# Side-chain changes in a nanobody designed against an LprI-family protein

The starting design was a 117-residue nanobody (VHH) modelled against a lysozyme inhibitor LprI N-terminal domain-containing protein from an unclassified Lysobacter. All structures and outcomes described here were computed, and none was tested experimentally. Residues are numbered sequentially along each chain, without an antibody numbering scheme.

Target sequence: MLLPILLAAATCGLPPDSNLDSVIAFGNSTSYPLGMKTCKQLFPEHSDAYDAALKEWKAANVDKVKAGRGIIAEEGRRTGVDTIGMIRDNQIWLDERLRAAPKEQQTNSCNQLLKEIRGDGDGDPASGSNG

Starting design: QVQLVESGGGLVQAGDSLRLSCAASGRFSDFPAMGWFRQAPGKERERVASIYKSGGITDYADSVKGRFTISRDNAKRTLYLQMNTLKPEDTAVYYCAASIVPFSRYWGQGTQVTVSS

Here is the predicted structure of the unmutated complex.
Amino acid sequence: MLLPILLAAATCGLPPDSNLDSVIAFGNSTSYPLGMKTCKQLFPEHSDAYDAALKEWKAANVDKVKAGRGIIAEEGRRTGVDTIGMIRDNQIWLDERLRAAPKEQQTNSCNQLLKEIRGDGDGDPASGSNG
Amino acid sequence: QVQLVESGGGLVQAGDSLRLSCAASGRFSDFPAMGWFRQAPGKERERVASIYKSGGITDYADSVKGRFTISRDNAKRTLYLQMNTLKPEDTAVYYCAASIVPFSRYWGQGTQVTVSS
């Protein structure tokens, strides 16, 4: 059983000079659909907003997601670590925590996920440093 | 380049509080996961607390639940650990950590916390 980010010791690293924006986009491509599915179950009155945001994000990030998957899969092949599986298991662990959280936290989390998917809350000057 | 710089450690008495800070250069908002680890002399480094970007989920080691609180402030680009009701067994070097993927971490240099009886 693989443990989520920061629960277990690291088992391998990303290659030097990896495109971190693409790796992040791939991670988001596993977490955003799962998170939106849960948020639709918890807050069905917002389902149209969740679906529209996810559709738009996927369309805008096709190339980055593909590149990120390649980087992560190559590291898995090189090291024998199930890197793709570790990312999936991490998102499942986080989803379990969201489903178990108090209602107020669920509300805040789903609002934050929607903002993140839309790109509304990212004011960090370092975010696009590769560009 | 990812750099993590811890501060706020020191020598305190049992029962005291401390707040640790970790400044992350360059990519603070990009980290899906950040956390604190500690290493006491002769022991392996252990996870203390973690915080996850999506959902604001936190997770704590059993030994610190109810006493320690992890938080992040995106405006100040800083991760915090509020440590209350400190005990001698909390004595360790505390390390800030950040991850983009589950199989890799960036580490700070550490800050010493010493809790005397």
């Amino acid at each position: 059983m693989l443990l989520p980010i920061l629960l277990a010791a690291a088992t391998c690293g990303l290659p030097p000079d990896s495109n971190l924006d693409s790796v992040i986009a791939f991670g988001n491509s596993t977490s955003y659909p799962l998170g939106m599915k849960t948020c639709k179950q918890l807050f069905p009155e917002h389902s149209d907003a969740y679906d529209a945001a996810l559709k738009e994000w996927k369309a805008a990030n096709v190339d980055k997601v593909k590149a990120g998957r390649g980087i992560i899969a190559e590291e898995g092949r090189r090291t024998g670590v199930d890197t793709i599986g570790m990312i999936r298991d991490n998102q499942i662990w986080l989803d379990e925590r969201l489903r178990a959280a108090p209602k107020e936290q669920q509300t805040n989390s789903c609002n934050q996920l929607l903002k993140e998917i839309r790109g509304d809350g990212d004011g960090d000057p370092a975010s696009g440093s590769n560009g | 380049q990812v750099q993590l710089v811890e501060s706020g450690g020191g020598l305190v008495q049992a029962g005291d509080s401390l707040r640790l800070s970790c400044a992350a250069s360059g990519r603070f908002s990009d980290f899906p996961a950040m956390g604190w680890f500690r290493q006491a002399p002769g022991k392996e480094r252990e996870r203390v607390a973690s915080i996850y970007k999506s959902g604001g989920i936190t997770d704590y080691a059993d030994s610190v639940k109810g006493r320690f609180t992890i938080s992040r402030d995106n405006a100040k680009r800083t991760l915090y650990l509020q440590m209350n009701t400190l005990k001698p067994e909390d004595t360790a070097v505390y390390y800030c950590a950040a991850s983009i993927v589950p199989f890799s971490r960036y580490w700070g240099q550490g800050t010493q916390v010493t809790v005397s009886s």

The nanobody sat across a largely helical surface, using all three CDRs. In CDR2, Tyr52 and Ile57 covered the target's Trp93, Leu94 and Arg97, while Lys53 paired with target Glu116. In CDR3, Pro102 and Phe103 lay in a mostly nonpolar region around target Ile72, Met86 and Ile87. CDR1 placed both Arg27 and Asp30 near target Asp21, and framework residues helped hold the target's N-terminal loop.

## 1. Gly26Val and Tyr52Gln

The mutant carrying Gly26Val and Tyr52Gln ranked lower than the starting design, which remained the working design. Tyr52 had rested against target Trp93 and Leu94, whereas glutamine kept only Leu94. Val26 made no lasting contact, and neighbouring Arg27 lost its salt bridge to target Asp21. Either change could have been responsible.

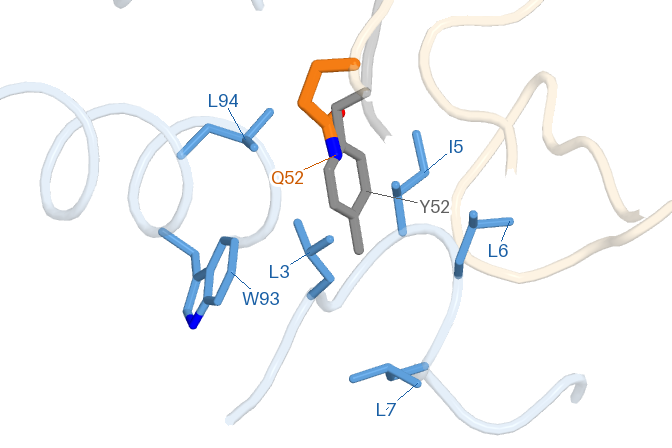
Tyr52Gln near target Trp93 and Leu94, with the old side chain in gray, the new one in orange and target residues in blue. These views use one predicted model apiece and draw its polar contacts as dashes; a bond that most other predictions lack is treated as absent in the text.

## 2. Asp30Ser and Gly55Phe

Together, Asp30Ser and Gly55Phe were predicted to bind more tightly, and this mutant became the working design. Gly55 had offered only a backbone hydrogen bond to target Ser109. Phenylalanine kept it and filled a pocket lined by target Gly35, Leu94, Asp95, Leu98, Ser109 and Leu113. Ser30 removed a negative charge from beside target Asp21. Nonpolar burial and reduced repulsion were both plausible contributors.

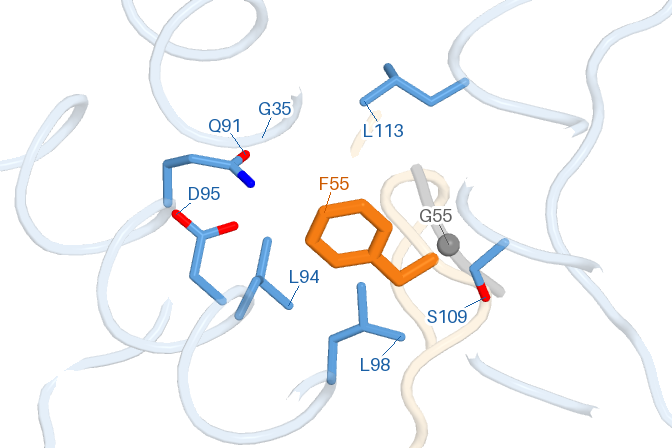
Gly55Phe among target Gly35, Leu94, Leu98, Ser109 and Leu113.

## 3. Tyr52Met and Ile57Val

Combining Tyr52Met with Ile57Val came out far behind in the prediction and was not kept. The original side chains had jointly covered target Trp93 and Leu94. The mutant could not be placed reliably on the target, so its contacts were unknown. Losing a ring and shortening its neighbour may have left too little cover for this patch.

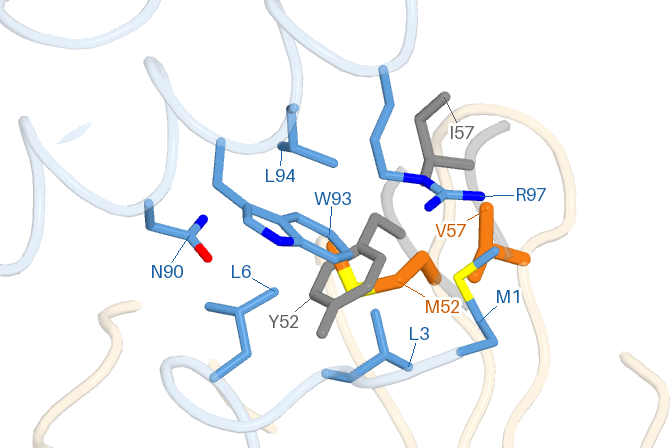
Tyr52Met and Ile57Val with target Trp93, Leu94 and Arg97.

## 4. Lys53Arg and Ser54Ile

The pair Lys53Arg and Ser54Ile ranked higher, and both changes were carried forward. Arginine preserved the salt bridge to target Glu116 and also reached Asp124. Isoleucine traded the serine's hydrogen bond to target Gln91 for packing against Tyr32, Gln91 and Leu113, while Phe55 gained contact with target Cys39. The hydrophobic cluster appeared to have grown, although the two changes were not separated.

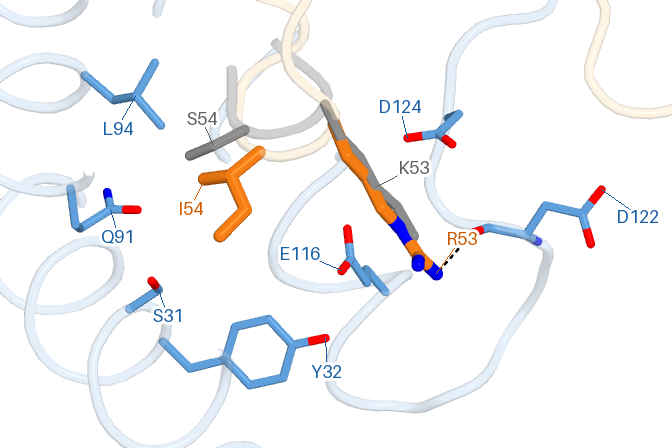
Lys53Arg and Ser54Ile near target Tyr32, Gln91, Glu116 and Asp124.

## 5. Pro32Ser

Pro32Ser was predicted to be advantageous and joined the working design. Neither residue touched the target consistently, and Phe103 lost a backbone hydrogen bond to target Cys12, so the contacts did not explain the gain. Removing proline's backbone constraint may have let CDR1 settle differently.

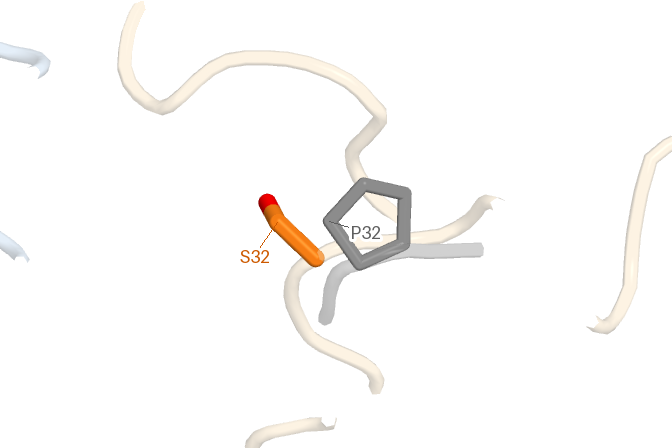
Pro32Ser, with no target residue close enough to be drawn.

## 6. Thr58Ile and Asp59Glu

With Thr58Ile and Asp59Glu, the ranking was essentially unchanged, and neither was adopted. Thr58 had only grazed target Arg97, and isoleucine found no regular partner. Glutamate, like aspartate, lay against target Trp93 and formed a salt bridge with Arg97, suggesting that either acid could serve.

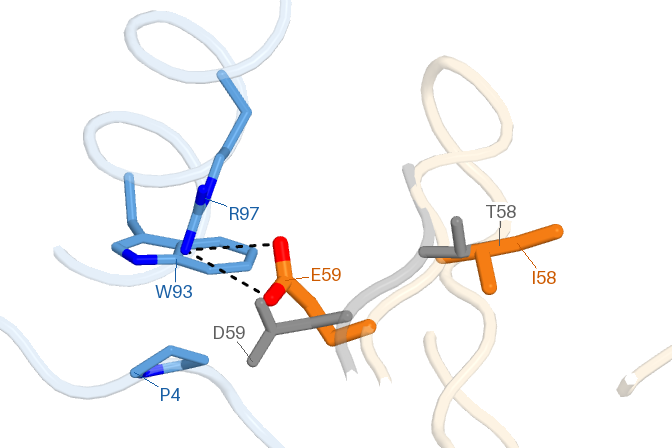
Asp59Glu and Thr58Ile beside target Trp93 and Arg97.

## 7. Phe55Leu and Phe103Tyr

The mutant with Phe55Leu and Phe103Tyr was predicted to bind far worse and was set aside. Leucine retained target Leu94, Leu98 and Ser109 but no longer reached Gly35, Cys39, Asp95 or Leu113. Tyr103 gained a hydrogen bond to target Glu75 while giving up Cys12, Leu14 and Ile87. Both sites had thus lost nonpolar contact.

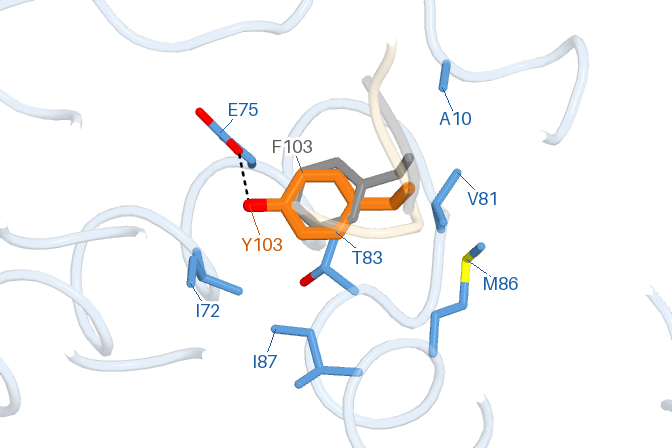
Phe103Tyr near target Ile72, Glu75, Thr83 and Met86.

## 8. Phe103Tyr

Alone, Phe103Tyr was predicted to be tolerated, without displacing the working design. The ring stayed against target Ile72, Thr83 and Met86, and hydrogen bonds to Glu75 and Thr11 perhaps offset the lost packing. This implicated Phe55Leu in the preceding large drop: a smaller hydrophobic residue apparently could not fill that pocket.

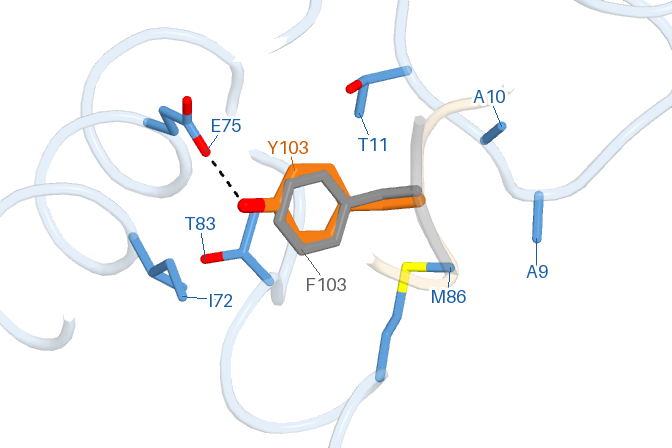
Phe103Tyr with target Thr11, Ile72, Glu75, Thr83 and Met86.

## 9. Phe55Asp and Arg105His

Phe55Asp with Arg105His ranked far lower and was discarded. Aspartate lost all the ring's packing and made only a backbone hydrogen bond to target Gln105. A carboxylate would be poorly suited to a leucine-rich pocket bordered by target Asp95. His105 also lacked the arginine's hydrogen bond to the backbone of target Ala8, so the cost could not be assigned to one change.

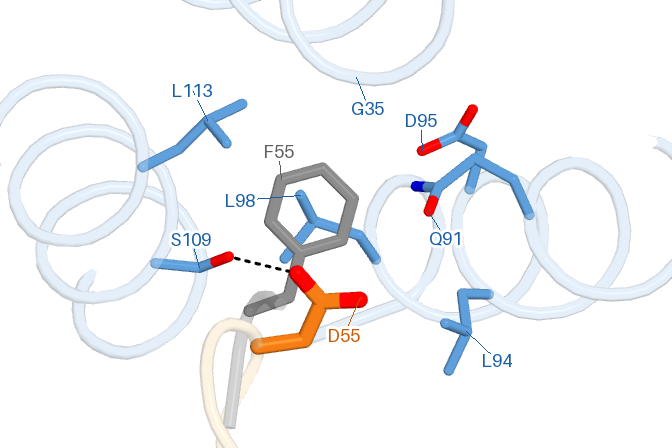
Phe55Asp beside target Leu94, Asp95, Leu98 and Leu113.

## 10. Ile57Tyr

Ile57Tyr was predicted to bind more weakly, so isoleucine stayed. Tyrosine still met target Leu94 and Arg97 but not Trp93. Asp59 also lost contact with that tryptophan, and Phe55 with target Cys39. The bulkier side chain may have disturbed the fit of CDR2.

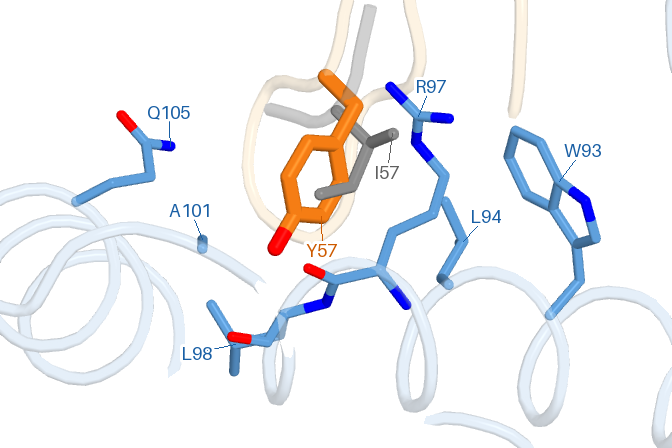
Ile57Tyr near target Trp93, Leu94 and Arg97.

## 11. Gly56Arg

Gly56Arg came out level with the working design and was not retained. Glycine had brushed target Gln105, whereas arginine lay along Gln112 without forming a salt bridge. This position seemed to have room for a long side chain but little to gain from this one.

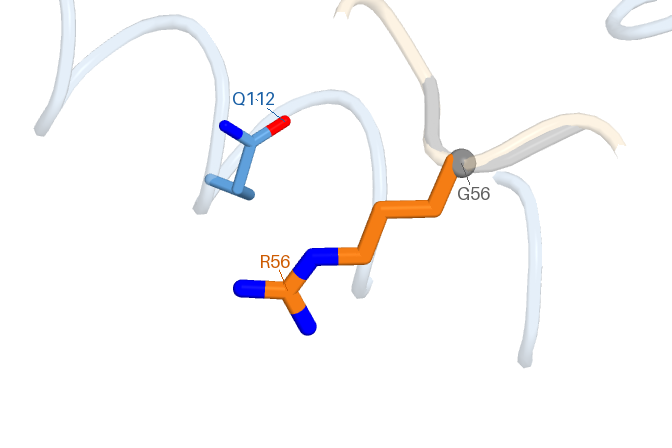
Gly56Arg beside target Gln112.

## 12. Ser30Asp and Phe55Gly

The reversions Ser30Asp and Phe55Gly were predicted to be severely damaging and were rejected. Asp30 again stood near the like charge of target Asp21. Gly55 kept the backbone hydrogen bond to target Ser109 but left the pocket empty. The changes adopted since mutant 2 therefore did not make up for losing this pair.

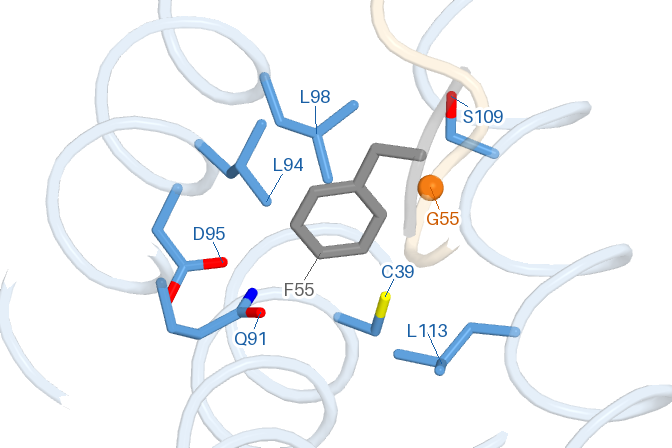
Phe55Gly with target Cys39, Leu94, Leu98, Ser109 and Leu113.

## 13. Tyr52Trp

Tyr52Trp ranked about the same, and tyrosine was kept. The indole preserved contact with target Trp93 and Leu94, lost Ile5 and added a hydrogen bond to Asn90. Together with mutants 1 and 3, this suggested a preference for an aromatic ring, though both of those carried a second change.

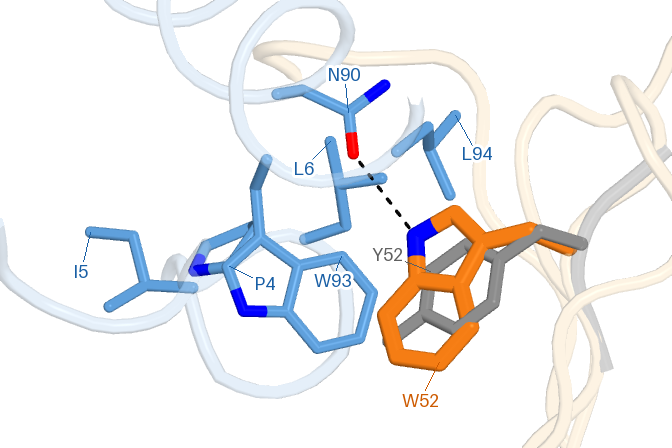
Tyr52Trp near target Ile5, Asn90, Trp93 and Leu94.

## 14. Phe103Trp

The prediction was similarly indifferent to Phe103Trp, which was not carried forward. Tryptophan held target Ile72, Thr83, Met86 and Ile87, exchanging Cys12 and Leu14 for Glu75. The site appeared to accommodate aromatic rings of different sizes.

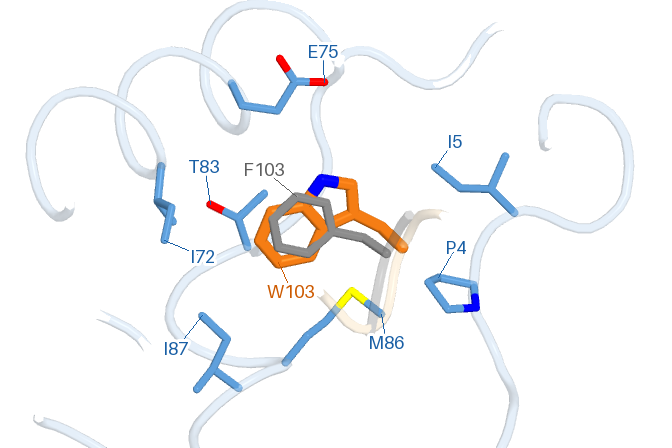
Phe103Trp among target Ile72, Glu75, Thr83, Met86 and Ile87.

## 15. Phe55Gly and Phe103Trp

Pairing Phe55Gly with Phe103Trp came out far behind in the prediction, leaving the working design in place. Trp103 kept most of the phenylalanine's contacts, but Gly55 retained only its backbone bond to target Ser109, and Ile57 lost target Trp93. Because Phe103Trp alone had been neutral, the drop pointed to removal of the ring at position 55.

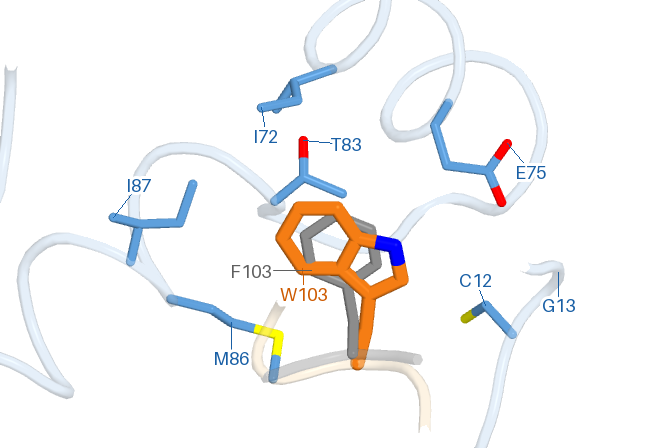
Phe103Trp with target Cys12, Ile72, Thr83, Met86 and Ile87.

## 16. Arg53Lys and Phe55Gly

The Arg53Lys and Phe55Gly mutant was predicted to bind much more weakly and was dropped. Lysine kept the salt bridge to target Glu116 but lost the arginine's hydrogen bond to Asn28. New backbone hydrogen bonds to target Gln105 and Gln112 evidently did not compensate for the vacated pocket, and Ile54 lost target Tyr32. The missing ring was probably the main cause, given mutant 15.

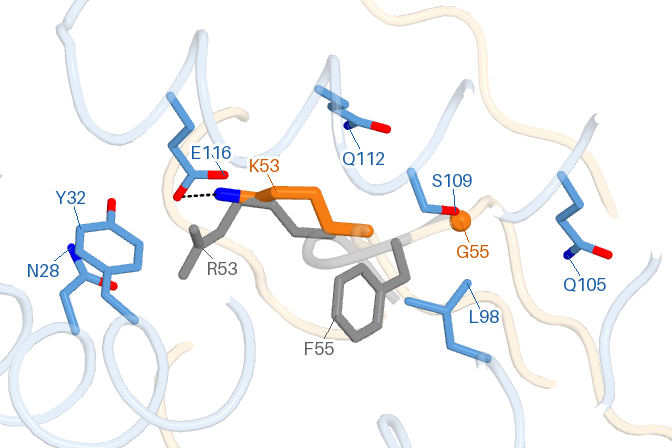
Phe55Gly and Arg53Lys near target Asn28, Leu98, Gln105, Ser109, Gln112 and Glu116.

## 17. Phe28Tyr and Gly35Leu

Phe28Tyr and Gly35Leu in the nanobody's CDR1 left the ranking much as it was, and neither was kept. Tyr28 lacked the earlier backbone hydrogen bond to target Asp124. Leu35 only skimmed target Ile5 and Leu6, little more than glycine had done. Contacts with the target's N-terminal loop shifted without apparent net benefit.

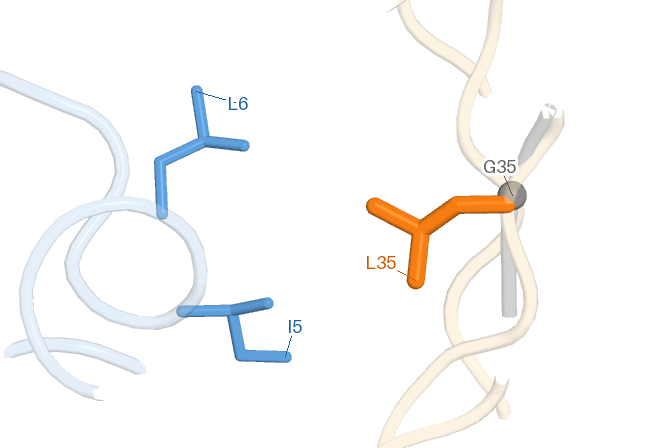
Gly35Leu beside target Ile5 and Leu6.

## 18. Arg105Phe

Arg105Phe was predicted to be tolerated but was not adopted. The hydrogen bond to the backbone of target Ala8 gave way to packing against Ile5 and Leu6. The arginine thus seemed dispensable, at least when nonpolar contact replaced it.

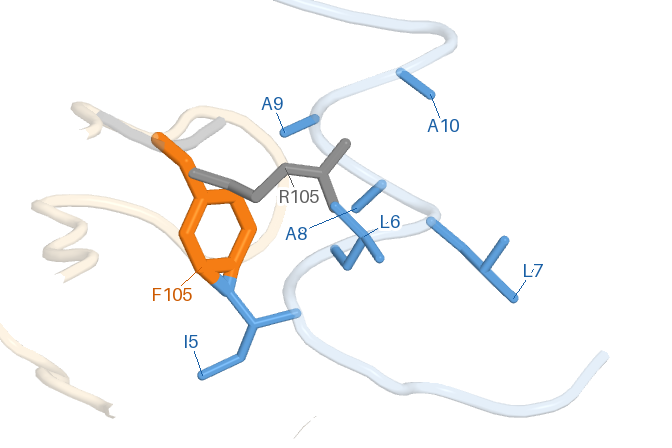
Arg105Phe alongside target Ile5, Leu6 and Ala8.

## The final design and the target's preferences

The best design overall was mutant 5, carrying Asp30Ser, Pro32Ser, Lys53Arg, Ser54Ile and Gly55Phe. It ranked far higher than the starting design, and its interface was predicted with confidence.

Final design: QVQLVESGGGLVQAGDSLRLSCAASGRFSSFSAMGWFRQAPGKERERVASIYRIFGITDYADSVKGRFTISRDNAKRTLYLQMNTLKPEDTAVYYCAASIVPFSRYWGQGTQVTVSS

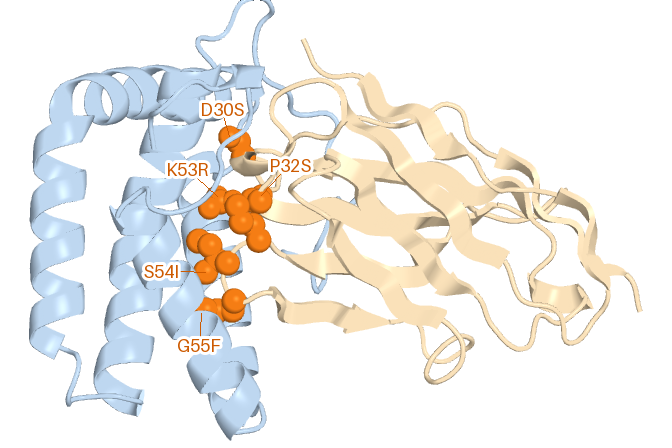
The final complex, with the target in pale blue, the nanobody in pale orange and side chains that differ from the start as orange spheres.

Above all, the predictions favored phenylalanine at nanobody position 55, filling the pocket around target Leu94, Leu98 and Leu113. Every mutant that replaced it with leucine, aspartate or glycine ranked far lower. Around it, they favored an aromatic residue at 52 and isoleucine at 57 over target Trp93 and Leu94. Ile54 against target Tyr32 and Arg53 facing target Glu116 were favored as a pair, and either acid at 59 paired with target Arg97.

In CDR3, Pro102 and an aromatic residue at 103 covered the region around target Met86, with phenylalanine, tyrosine and tryptophan ranking alike. Positions 56, 58 and 105 appeared more permissive. In CDR1, the predictions favored serine over proline at 32 and, less certainly, a neutral residue at 30 near target Asp21. They argued against shrinking or charging position 55, placing a bulky ring at 57, or thinning the cover over target Trp93.